Researcher: The target is a bacterial CinA C-terminal domain-containing protein, possibly just one domain of it. Its sequence is: MYLDKIEILKEELHLLLIESDYKISFAESCTGGLVQKSITDISGSSSYFEGGFVTYSNRIKHKILGVSMDTLDNHGAVSSQCALEMALGVNRITDANIAVSITGIAGPTGGTVSKPVGTVWFGFYLGGNISTEKRVFKGDRLEVRNQSLLFVLDELIKFIKKGE

The starting design is an 84-residue minibinder: MSEKVSFDHEGLNVRASIKIHAGHFIATARVFDEDGNEVMVILLHARKKGPVKIVYANSDDRELVDQIADRLKAAVRAFRRANQ

Where does it sit?

Modeller: Its sheet lies across target helices bearing Asp70, His75, Ser80, Leu84 and Glu85, and reaches target strands at Trp121 and Ile130. All structures and binding effects here are computed, not measured.

Researcher: What does the first step, Ser17→Val in the binder's second strand, do?

Modeller: It is computed to be strongly unfavorable. Ser17 only grazes the target's Asp70, and with valine the binder cannot be placed reliably. So faint a contact does not explain the drop.

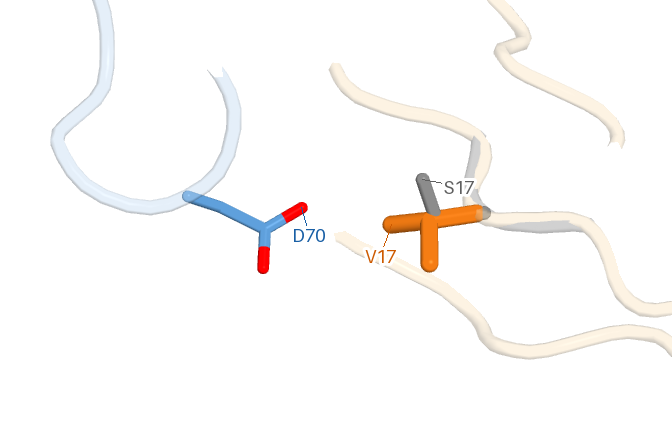
Ser17→Val overlaid on the earlier pose near target Asp70, with the old side chain gray, the new orange and target residues blue. Here and below, any dashes link polar atoms that lie close in one sampled model; some don't hold up in repeat predictions, and the text doesn't count them.

Researcher: And Lys19→His/Ala29→Ser, in strands two and three?

Modeller: This variant is predicted to bind more tightly and becomes the current lead. Lys19 hydrogen-bonds to target Ser68 and Thr71 and forms a salt bridge with Glu85; histidine rests against Ser68 and hydrogen-bonds to Glu85. Ser29 just brushes target His75, while binder Lys4 gains a salt bridge to Asp70. Neither mutation can be credited alone.

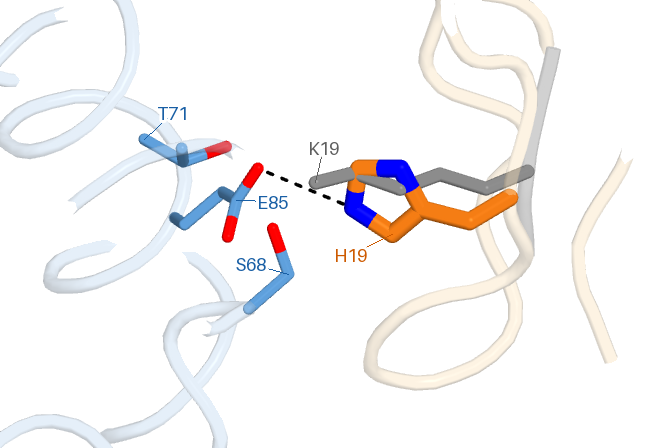
Lys19→His with target Ser68, Thr71 and Glu85.

Researcher: What about Ala22→Tyr/Ile26→Phe, in a loop and strand three?

Modeller: Predicted affinity is much lower. In the current lead, Ala22 meets target Leu88 and Arg92, and Ile26 meets Leu84 and Glu85. The variant has no dependable placement, perhaps because one or both rings lack room.

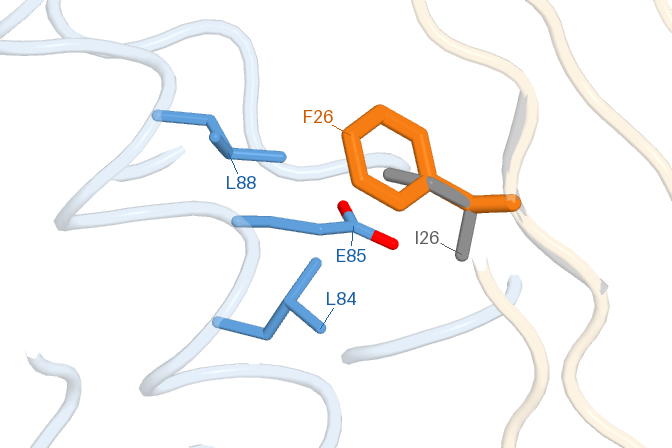
Ile26→Phe overlaid on the earlier pose, with target Leu84, Glu85 and Leu88.

Researcher: Lys53→Arg, in strand five?

Modeller: Predicted binding is essentially unchanged. Neither side chain makes lasting contact with the target, and lysine stays.

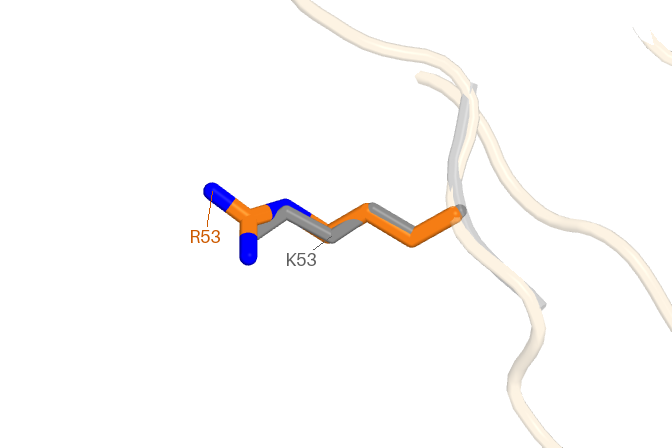
Lys53→Arg, with no target residue close enough to draw.

Researcher: How does the loop mutation Arg47→Ala fare?

Modeller: It is computed to be about neutral. Arginine lies against target Gly128 and hydrogen-bonds to its backbone. Alanine gives this up, so the contact seems dispensable, though the current lead keeps arginine.

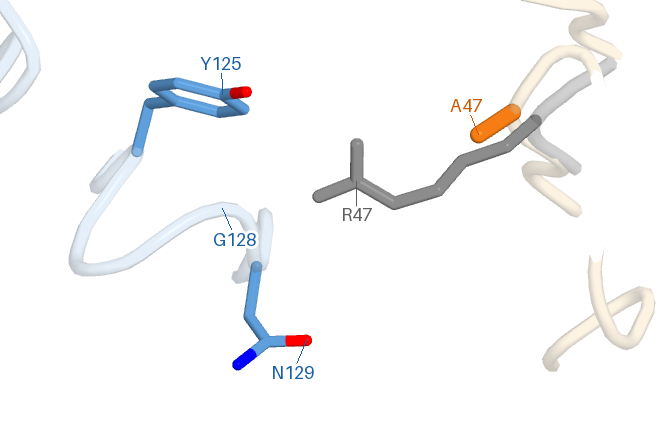
Arg47→Ala with target Tyr125, Gly128 and Asn129.

Researcher: What of His24→Phe/Val41→Thr, in strands three and four?

Modeller: The modelled interaction gets far weaker. His24 touches target Leu88 and Val41 touches His75, but the variant's position is uncertain. This step cannot separate the two effects.

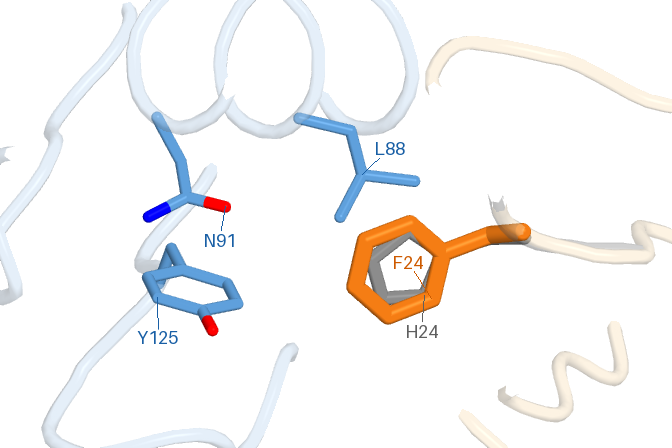
His24→Phe with target Leu88, Asn91 and Tyr125.

Researcher: And Arg30→Gln/His45→Val, in those same strands?

Modeller: Predicted affinity is lower. The shorter glutamine still reaches target His75 but lacks arginine's hydrogen bond to Asn74. Position 45 trades target Ile130 for Leu84, binder Val55 does the reverse, and Lys4 loses its salt bridge. Either mutation could be responsible.

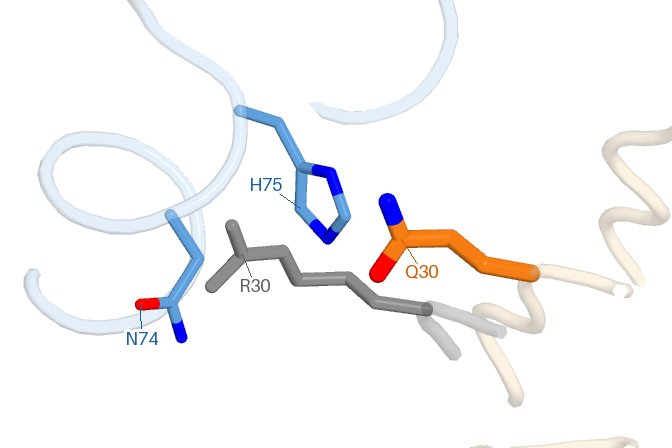
Arg30→Gln with target Asn74 and His75.

Researcher: His21→Arg, in strand two?

Modeller: The variant is predicted to bind much more weakly. His21 nestles against target Gly66 and Glu85, hydrogen-bonding to their backbone. Arginine yields no trustworthy arrangement, possibly because it is too long to make those bonds.

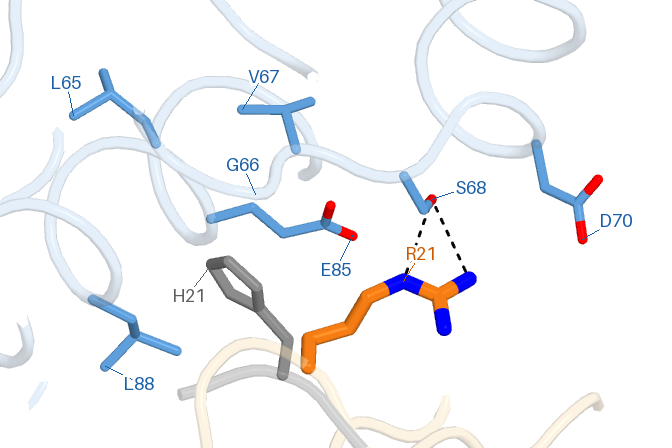
His21→Arg with nearby target residues, including Gly66, Glu85 and Leu88.

Researcher: What happens with Val41→His?

Modeller: The modelled interaction stays about as strong. Contact with target His75 gives way to a hydrogen bond with Gln81. Binder Arg47 gains a bond to target Tyr125, while Arg30 loses packing against Asn74. These shifts may cancel, and valine remains.

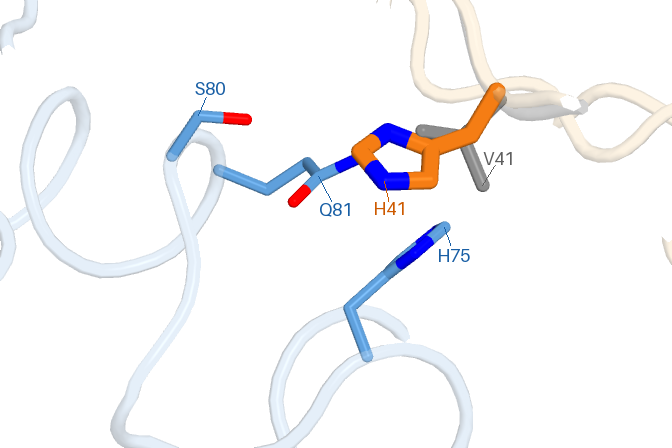
Val41→His with target His75, Ser80 and Gln81.

Researcher: How about Ser17→Val/Tyr56→Asp, in strands two and five?

Modeller: Predicted affinity is higher, and both mutations join the current lead. Ser17, which by now hydrogen-bonds to target Asp70, becomes a valine resting against it, and binder Lys4 loses its salt bridge there. Asp56 keeps tyrosine's contacts with target Ser80 and Trp121 and adds a hydrogen bond to Ser80. That bond may help, but Val17 was tried alone only in the starting design, so its share here is unknown.

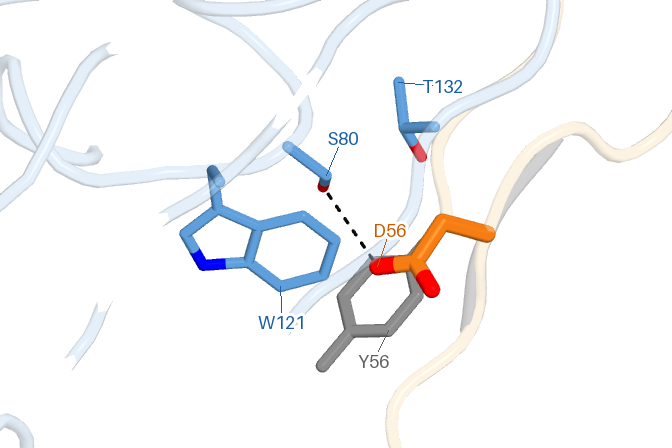
Tyr56→Asp with target Ser80, Trp121 and Thr132.

Researcher: Then Asp56→Leu?

Modeller: That is computed to be highly unfavorable. Leucine is similar in size, but its side chain cannot hydrogen-bond to target Ser80. This may be the cause, although the complex is too uncertain to show new contacts.

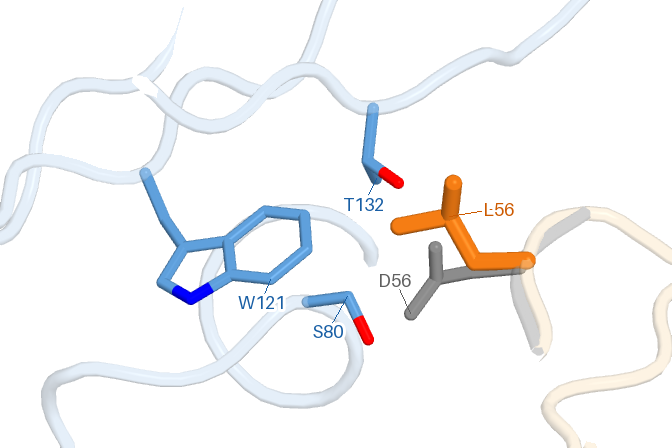
Asp56→Leu overlaid on the earlier pose, with target Ser80, Trp121 and Thr132.

Researcher: What does Val17→Lys/Val55→Leu do, in strands two and five?

Modeller: The modelled interaction gets weaker. Lys17 forms a salt bridge with target Asp70, while Leu55 keeps Leu84 but exchanges Ser131 and Thr132 for Ile130. Binder His19 and Arg30 also lose packing against Ser68 and Asn74, respectively. A new charge pair does not guarantee a net gain.

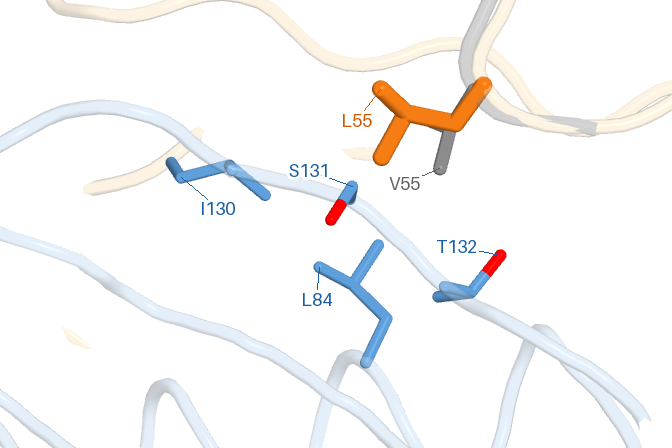
Val55→Leu with target Leu84, Ile130, Ser131 and Thr132.

Researcher: And Asp56→Ile?

Modeller: Predicted affinity is far lower. Isoleucine still touches target Trp121 but loses Ser80, and binder Val55 loses Thr132. Tyrosine and aspartate both reach Ser80, so this position seems to suit a polar group facing that serine.

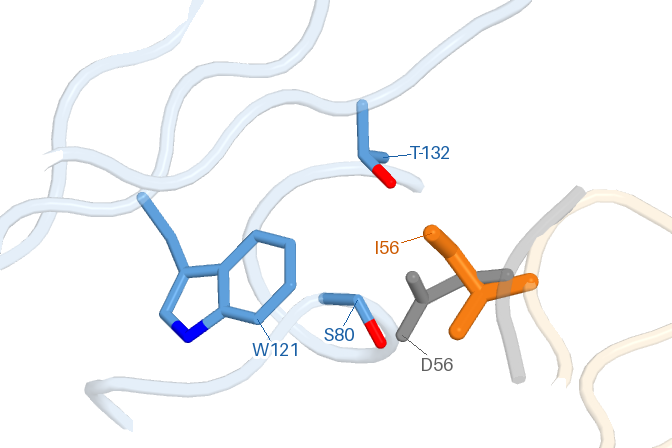
Asp56→Ile with target Ser80, Trp121 and Thr132.

Researcher: Ile26→Val/Leu43→Gln, in strands three and four?

Modeller: This variant is predicted to bind far more weakly. Both original side chains lie against target Leu84. Val26 scarcely reaches it and loses Glu85, while Gln43 leaves it, keeping Ser80 and Gln81 and hydrogen-bonding to Ser80. The likely cost is lost hydrophobic cover over Leu84, though neither mutation is isolated.

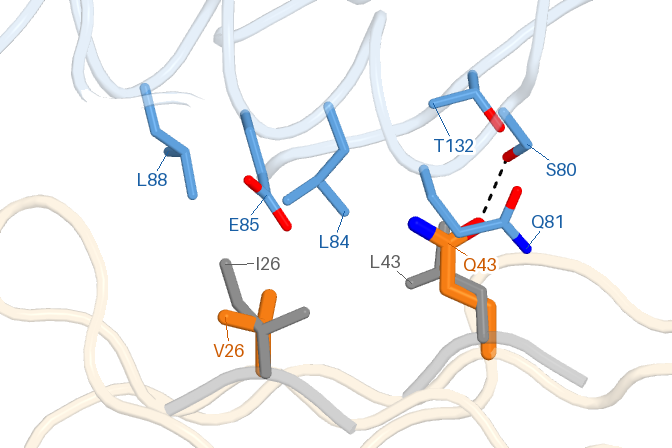
Ile26→Val/Leu43→Gln with target residues including Ser80, Gln81, Leu84 and Glu85.

Researcher: What about Leu43→Tyr?

Modeller: The modelled interaction gets much weaker. Leucine fits among target Ser80, Gln81 and Leu84, whereas tyrosine leaves the binder without a clear placement. Its ring may be too bulky.

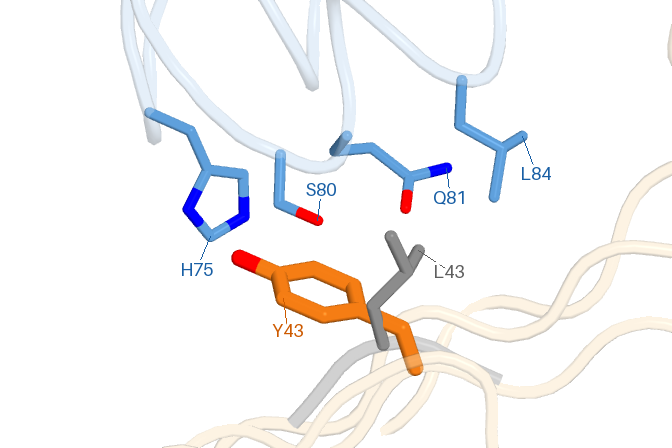
Leu43→Tyr with target His75, Ser80, Gln81 and Leu84.

Researcher: And Val41→Thr by itself?

Modeller: It is computed to be favorable and is carried forward. Threonine keeps valine's branched shape and its contact with target His75, adding a hydroxyl that may suit this polar patch. Binder Thr28 regains His75, and Arg30 hydrogen-bonds to target Asn74. This points to Phe24 as the problem in the earlier pair, although the background differs.

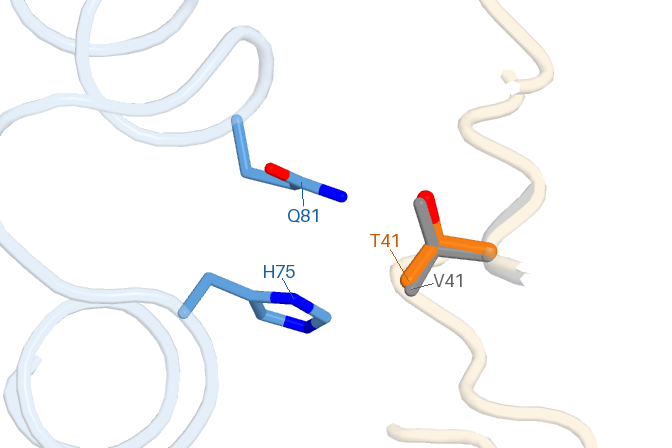
Val41→Thr with target His75 and Gln81.

Researcher: Which design is best overall?

Modeller: The one carrying Ser17→Val/Lys19→His/Ala29→Ser/Val41→Thr/Tyr56→Asp. It is predicted to bind much more tightly than the start, with a confidently modelled interface. Its sequence is: MSEKVSFDHEGLNVRAVIHIHAGHFIATSRVFDEDGNEVMTILLHARKKGPVKIVDANSDDRELVDQIADRLKAAVRAFRRANQ

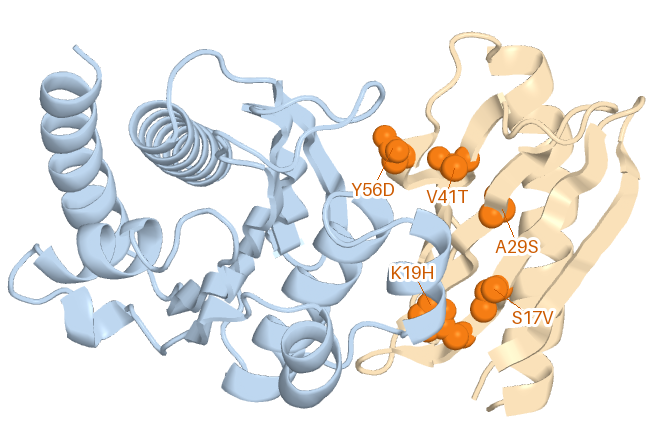
The final complex, with the target pale blue, the binder pale orange and the mutated side chains as orange spheres.

Researcher: So what does this target want from a binder?

Modeller: The predictions favor an aliphatic center, with binder Ile26, Leu43 and Val55 covering target Leu84, flanked by Ala22 and His24 at Leu88. Around it they favor polar partners: His19 and His21 at target Glu85, Arg30 at Asn74, Thr41 at His75 and Asp56 at Ser80. Binder positions 47 and 53 appear to matter little, and Val17 is favored only alongside other mutations.

They argue against arginine at binder position 21, tyrosine at 43, and leucine or isoleucine at 56. Less certainly, since those mutations come in pairs, they disfavor tyrosine at 22, phenylalanine at 24 or 26, and smaller or more polar side chains over target Leu84.